Designing a minibinder against an Agromyces SRPBCC family protein

The target is an SRPBCC family protein from Agromyces: MTSDHHTAGGSRAVLVGSFELPLSRREAFRLFSARGEELWVPGWVPRFFVAGADDLEVGTVWQTSGDDGRPTTWVVLDCEAGVSARYARVAEGWTAGTVTVELADLADRCLVRVAYDLTALTTDAAADLDRFADGYADYLGEWRTTILDHLASGGAMPDPV

The starting design is a 91-residue minibinder: SEEEEIREELEELLEEFLEIIDELLKEDDLTDEQRKALHKLYSSITYLLWFIVYDDFNDPEKIEELSEEIEEQMEELIEEFEEDEEEEEEQ

Predicted complex (target, then binder):
Amino acid sequence: MTSDHHTAGGSRAVLVGSFELPLSRREAFRLFSARGEELWVPGWVPRFFVAGADDLEVGTVWQTSGDDGRPTTWVVLDCEAGVSARYARVAEGWTAGTVTVELADLADRCLVRVAYDLTALTTDAAADLDRFADGYADYLGEWRTTILDHLASGGAMPDPV
Amino acid sequence: SEEEEIREELEELLEEFLEIIDELLKEDDLTDEQRKALHKLYSSITYLLWFIVYDDFNDPEKIEELSEEIEEQMEELIEEFEEDEEEEEEQ
Repeated sequence: MTSDHHTAGGSRAVLVGSFELPLSRREAFRLFSARGEELWVPGWVPRFFVAGADDLEVGTVWQTSGDDGRPTTWVVLDCEAGVSARYARVAEGWTAGTVTVELADLADRCLVRVAYDLTALTTDAAADLDRFADGYADYLGEWRTTILDHLASGGAMPDPV
Repeated sequence: SEEEEIREELEELLEEFLEIIDELLKEDDLTDEQRKALHKLYSSITYLLWFIVYDDFNDPEKIEELSEEIEEQMEELIEEFEEDEEEEEEQ
């Protein structure tokens, strides 16, 4: 078997988790947009390439640096304000796929469901993706904790949608 | 209807479990394994809650699967806290 033209180089992980927030879906939605994540995600600095870009408009592109400084390109693939957003996520030379966030109201709170569907592009990335999968519930638990700490401290909130 | 009442009762029970988990997550002295077990259980319960609220009990095999995972995770959680209690008694 020759390896150069059709060798599978990685694996795919589909990871789904969820948590509650003490917010309505309309209040919480923008926390999961590019500009809203600046409020609570440490080190999240989205770079937009078109002046005045709307971070909820389908087709909008931004780039971030990952934990290891790897450029990660994001594209809005689908958005229903207050309900769901789906983003393409491409970490250069490493992983590619989508991130989907869905929200639903429960009385005085909302459920947030987050799905990462990623394909590793190299063998090393596949090992990294396996570790991410193993800790995915912890990863989302830390999202929730960070958001709750932000709320408790009176941190700035994006406008409801 | 009787089905709607059962769904509402299950929803309330799941929310009570989430409140208990939230109180446990506030403990300063959780071990890494205890915190991991709590996050796993929390994630599983909220995922089941999603199906109850939005899938209208239309996939009973999936609901049964999620319930079994939750039971296993509750057993795991109890074991993690019993191990911590045993270590404290030995000191």

The site spans target strands, around Val16 to Glu20 and Glu102 to Arg113, and a helical stretch from Asp134 to Arg144. The binder lays its second helix across this surface, with its first helix contributing alongside. All structures and binding effects here are computed, and experiments might show otherwise. Each step alters the template, meaning the best design so far.

1. Changing glutamate 15 to tyrosine, tyrosine 42 to histidine and tryptophan 50 to glutamine gives a large predicted loss. In the template, Glu15 pairs with target Arg109, Tyr42 hydrogen-bonds to target Arg144 and the Glu20 backbone, and Trp50 covers the target strands around Ala104 and Leu111. The variant cannot be placed reliably, so the damage cannot be traced to any one substitution.

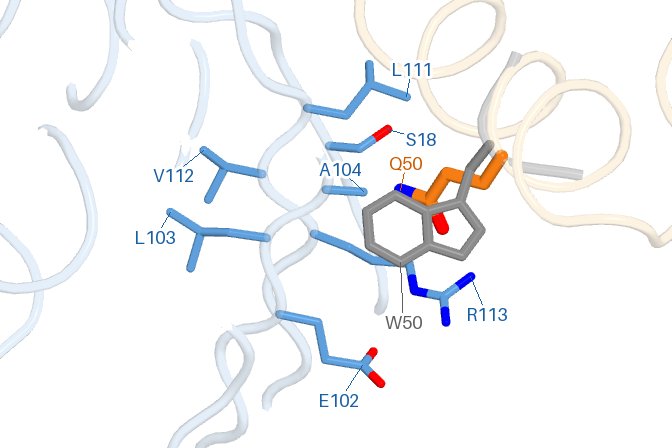
Tryptophan 50 to glutamine, overlaid on the template's pose, with the old side chain gray, the new one orange and target residues including Ala104 and Leu111 blue. In every panel, a dashed line is a polar contact in that particular model; only those that persist from model to model count as bonds in the text.

2. Tyrosine 47 to glutamine with tryptophan 50 to phenylalanine is computed to be favorable, and both enter the template. Gln47 stays against target Val16 and bonds to its backbone, while Phe50 keeps the larger ring's partners and adds target Val112. Binder Ser43 also gains a hydrogen bond to the target's Ser18 backbone. Smaller side chains may seat the helix better, though neither substitution is tested alone.

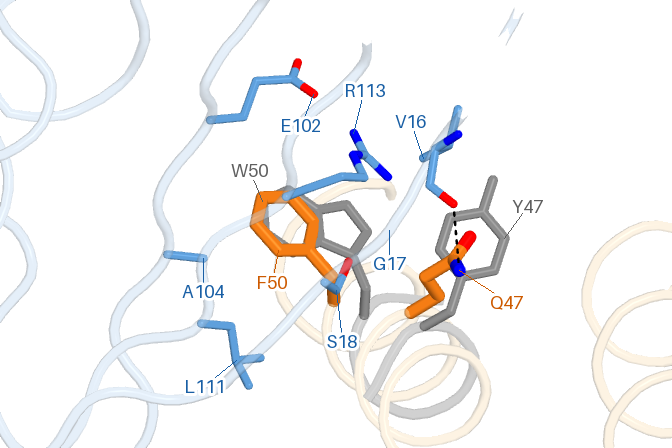
Tyrosine 47 to glutamine and tryptophan 50 to phenylalanine, with target Val16, Gly17, Ala104 and Leu111.

3. Threonine 46 to alanine brings a predicted gain and is carried forward. Threonine touches target Ser18 and Phe19 and bonds to the Ser18 backbone, whereas alanine simply rests on Ser18. The contacts do not explain the gain, but alanine's small size and preference for helices may outweigh the lost bond.

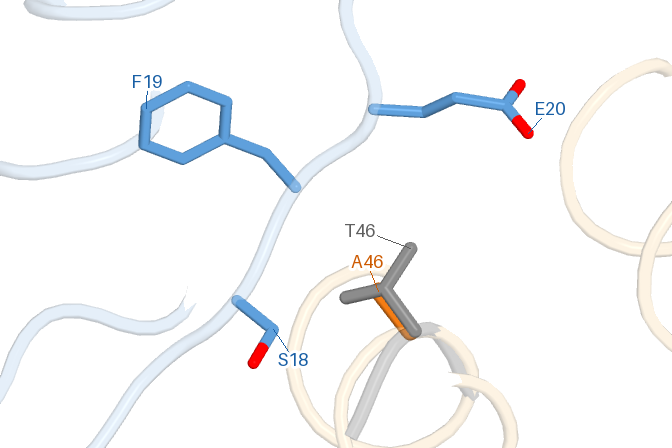
Threonine 46 to alanine, beside target Ser18, Phe19 and Glu20.

4. Tyrosine 42 to threonine is computed to be strongly unfavorable. Tyrosine lies against target Phe19 and Arg144 and hydrogen-bonds to Arg144 and the Glu20 backbone. Threonine only grazes target Ser18, and binder Lys36 loses its salt bridge to target Asp134. Although threonine also carries a hydroxyl, it is probably too short to reach tyrosine's partners.

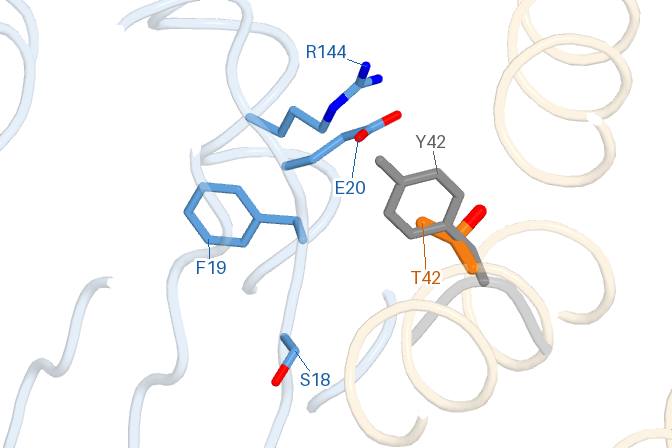
Tyrosine 42 to threonine, with target Phe19, Glu20 and Arg144.

5. Glutamate 11 to valine with phenylalanine 50 to tryptophan yields a predicted loss. Val11 settles on target Leu106, which glutamate hardly reaches, and Trp50 meets the same residues as phenylalanine. However, binder Lys36 and Lys40 lose packing against the target helix. The bulkier ring may shift the binder, but valine could also be responsible.

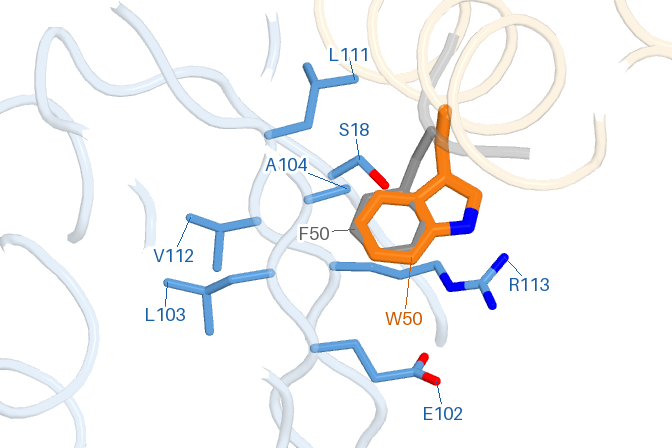
Phenylalanine 50 to tryptophan, among target Glu102, Ala104, Leu111 and Arg113.

6. Changing serine 43 to alanine and phenylalanine 50 to arginine produces a large predicted loss. Ala43 lacks the hydroxyl that bonds to the target's Ser18 backbone. Arg50 gives up target Glu102 through Ala104 and Val112, and brings positive charge close to target Arg113. Binder Gln47 also leaves target Val16. Repulsion and lost contacts plausibly outweigh a new bond from binder Tyr54 to the target's Asp105 backbone.

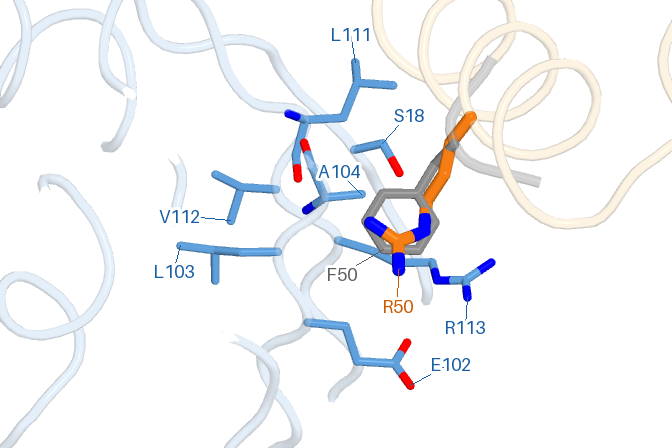
Phenylalanine 50 to arginine, with target Ala104, Leu111 and Arg113.

7. Together, glutamate 11 to aspartate, tyrosine 42 to phenylalanine and phenylalanine 50 to valine are computed to be highly unfavorable. No dependable arrangement of the complex emerges. Chemically, Phe42 lacks tyrosine's hydrogen-bonding hydroxyl and Val50 offers the target strands less surface, so either could contribute.

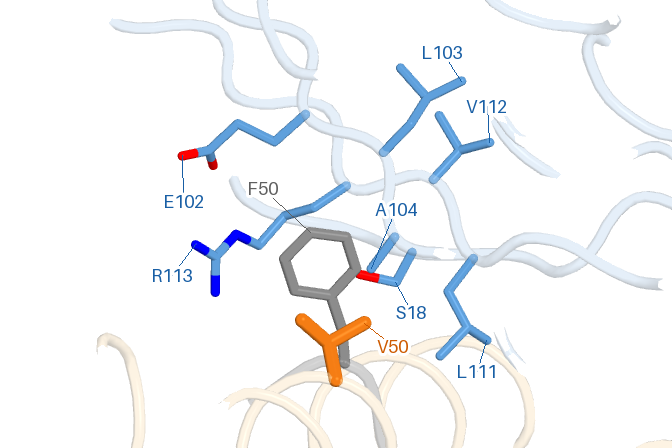
Phenylalanine 50 to valine, superimposed on the template's pose near target Ala104, Leu111 and Arg113.

8. Tyrosine 54 to glutamate is computed to be neutral, and the template stands. Glutamate keeps the contact with target Ala104 but loses target Val83, suggesting that this particular ring contributes little.

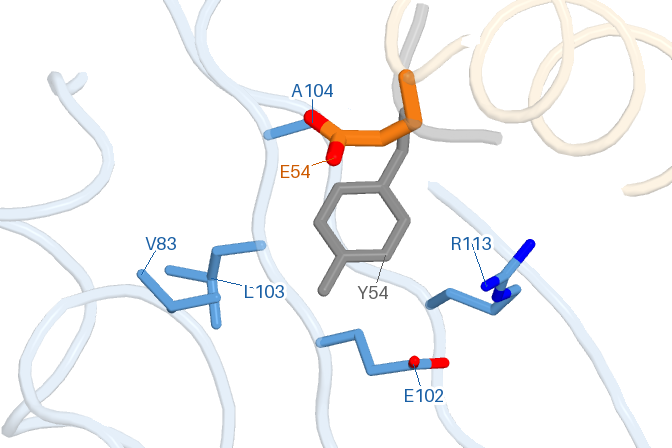
Tyrosine 54 to glutamate, with target Val83 and Ala104.

9. Glutamate 11 to phenylalanine with histidine 39 to asparagine leaves the prediction about level, and neither is kept. Phe11 leans on target Leu106 as binder Glu15 loses that contact. Asn39 no longer reaches target Gly141 but retains packing on Ala137 and a hydrogen bond to Asp138, which may be enough at this position.

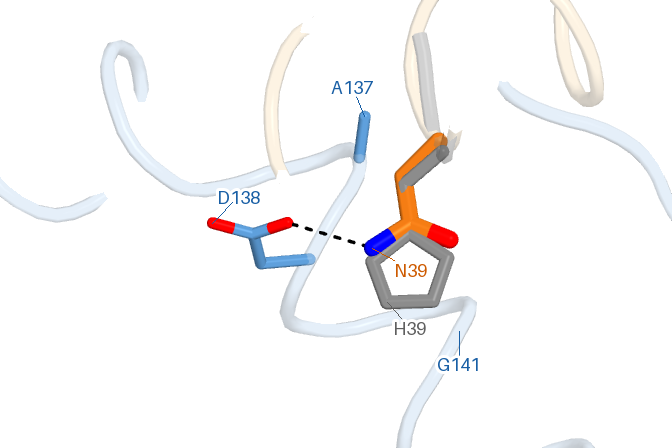
Histidine 39 to asparagine, facing target Ala137, Asp138 and Gly141.

10. Combining glutamate 15 to glutamine, histidine 39 to asparagine and glutamate 69 to lysine gives a predicted gain, and all three join the template. Glu15 sits near the like charge of target Glu20, whereas neutral Gln15 hydrogen-bonds to it. Asn39 behaves as in step 9, and binder position 69 has no lasting target contact. Relief of repulsion is the likeliest explanation, though it is not isolated.

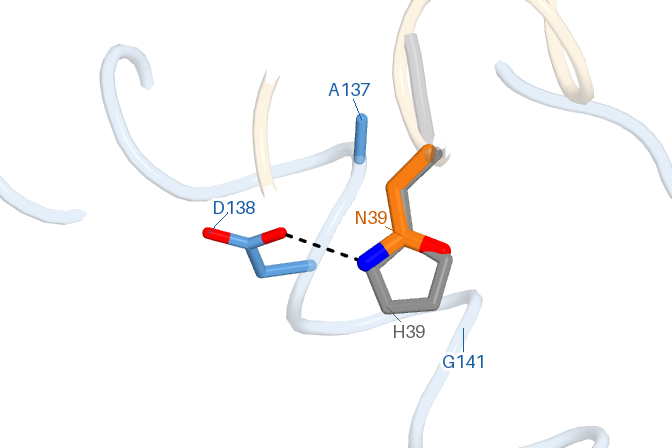
Histidine 39 to asparagine, alongside target Ala137, Asp138 and Gly141.

11. Serine 43 to isoleucine, alanine 46 to leucine and glutamine 47 to histidine cause a large predicted loss. The template's residues lie along target Val16 to Ser18, with serine and glutamine bonding to the backbone. The variant has no trustworthy placement, so crowding against this strand and loss of those bonds remain inferences.

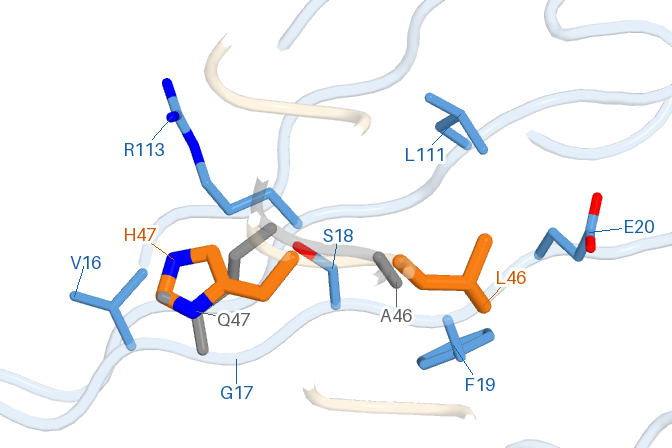
Alanine 46 to leucine and glutamine 47 to histidine, with target Val16 through Glu20.

12. Glutamate 27 to arginine with lysine 36 to histidine makes little predicted difference and is not adopted. Binder position 27 lies in a loop without a stable target partner. His36 trades lysine's salt bridge with target Asp134 for a hydrogen bond to target Asp138, perhaps an even exchange.

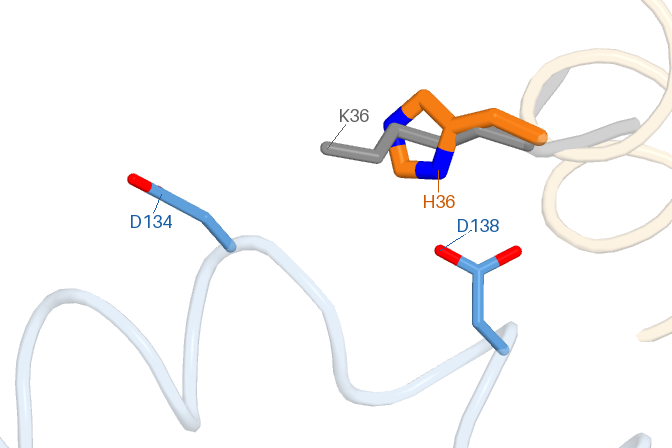
Lysine 36 to histidine, with target Asp134 and Asp138.

13. Leucine 10 to phenylalanine, phenylalanine 51 to isoleucine and asparagine 58 to lysine are computed to be neutral together, leaving the template unchanged. None of the original residues steadily engages the target, and Ile51 merely brushes target Arg113, which probably explains the tolerance.

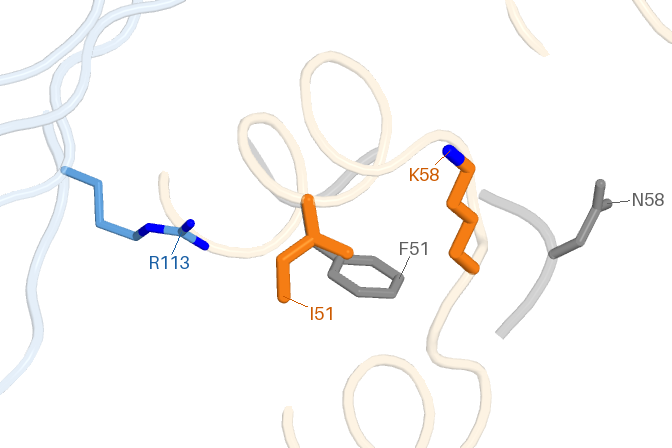
Phenylalanine 51 to isoleucine and asparagine 58 to lysine, with target Arg113.

14. Isoleucine 6 to methionine with lysine 36 to histidine brings no appreciable predicted change, so the template stays. Binder position 6 remains outside the interface. His36 again bonds to target Asp138 and loses Asp134, supporting the idea that this salt bridge is replaceable.

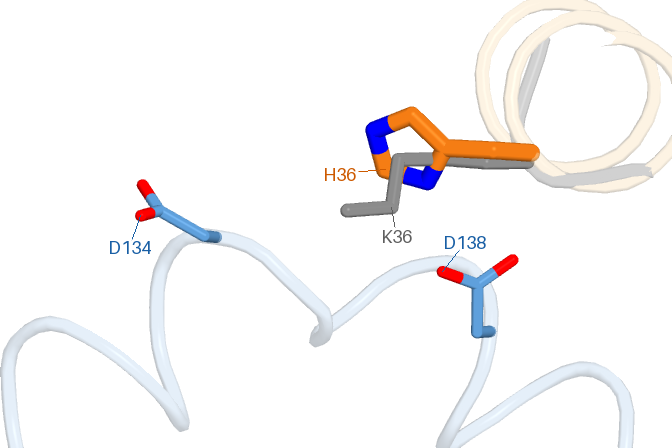
Lysine 36 to histidine, near target Asp134 and Asp138.

15. Phenylalanine 50 to asparagine is computed to be unfavorable. Asparagine retains only target Leu111 and Arg113 from the ring's broad footprint. Binder Gln15 and Leu18 gain packing on target Glu20, while binder Lys36 and Asn39 lose contacts with the target helix. This lone substitution suggests that the ring both covers the strands and helps position the binder.

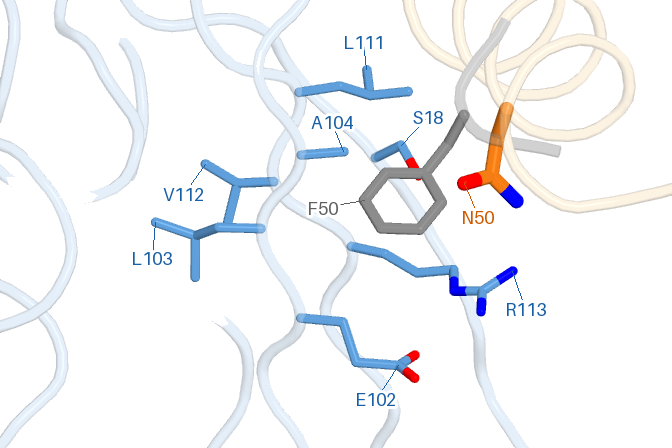
Phenylalanine 50 to asparagine, with target Glu102, Ala104, Leu111 and Arg113.

16. Serine 43 to asparagine, serine 44 to threonine and isoleucine 78 to valine leave the prediction essentially unchanged and are not retained. Asn43 preserves the bond to the target's Ser18 backbone and adds contact with Gly17 and Ala137, while binder Gln47 loses its packing on Ser18. Binder positions 44 and 78 make no persistent target contact. The preserved bond may explain why asparagine is accepted.

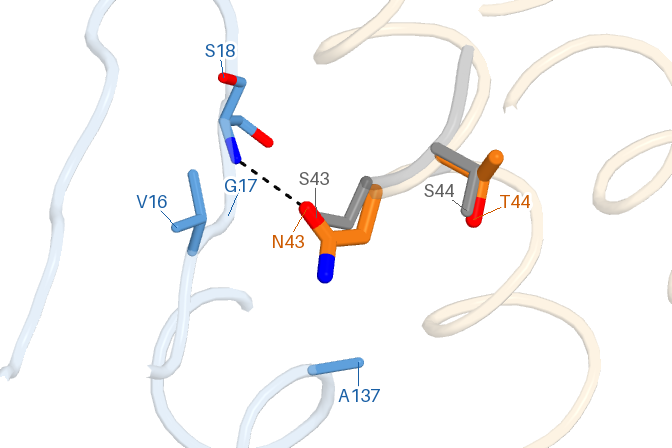
Serine 43 to asparagine and serine 44 to threonine, with target Gly17, Ser18 and Ala137.

The best design is the template from step 10, a large predicted gain over the start, with a confidently modelled interface. It carries Gln15, Asn39, Ala46, Gln47, Phe50 and Lys69: SEEEEIREELEELLQEFLEIIDELLKEDDLTDEQRKALNKLYSSIAQLLFFIVYDDFNDPEKIEELSEKIEEQMEELIEEFEEDEEEEEEQ

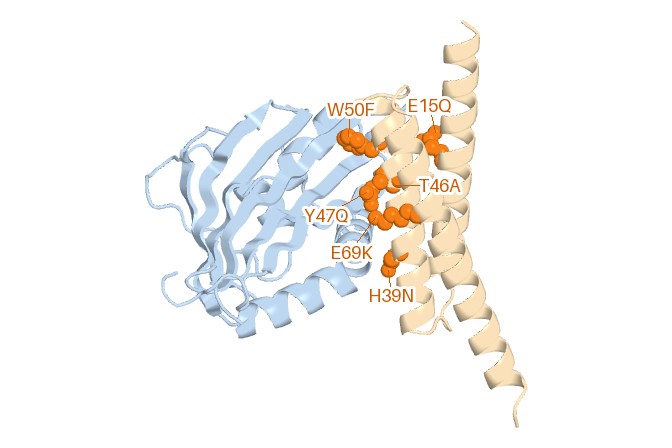
The final complex, with the target pale blue, the binder pale orange and side chains that differ from the start as orange spheres.

The predictions favor a binder helix anchored by aromatic residues at positions 42 and 50. Tyr42 combines packing on target Phe19 with hydrogen bonds to target Arg144 and the Glu20 backbone, and Phe50 spreads over the target strands around Ala104 and Leu111. Between them, the favored pattern is a small Ala46 flanked by polar residues, such as Ser43 and Gln47, that bond to the target's backbone. Neutral glutamine at binder position 15 appears to suit target Glu20, while binder positions 36, 39 and 54 accept the polar alternatives tried.

The predictions argue against replacing either anchor with a short polar residue. With less certainty, because the substitutions come in groups, they also discourage bulk at binder positions 43 and 46, positive charge at position 50 beside target Arg113, and negative charge beside target Glu20.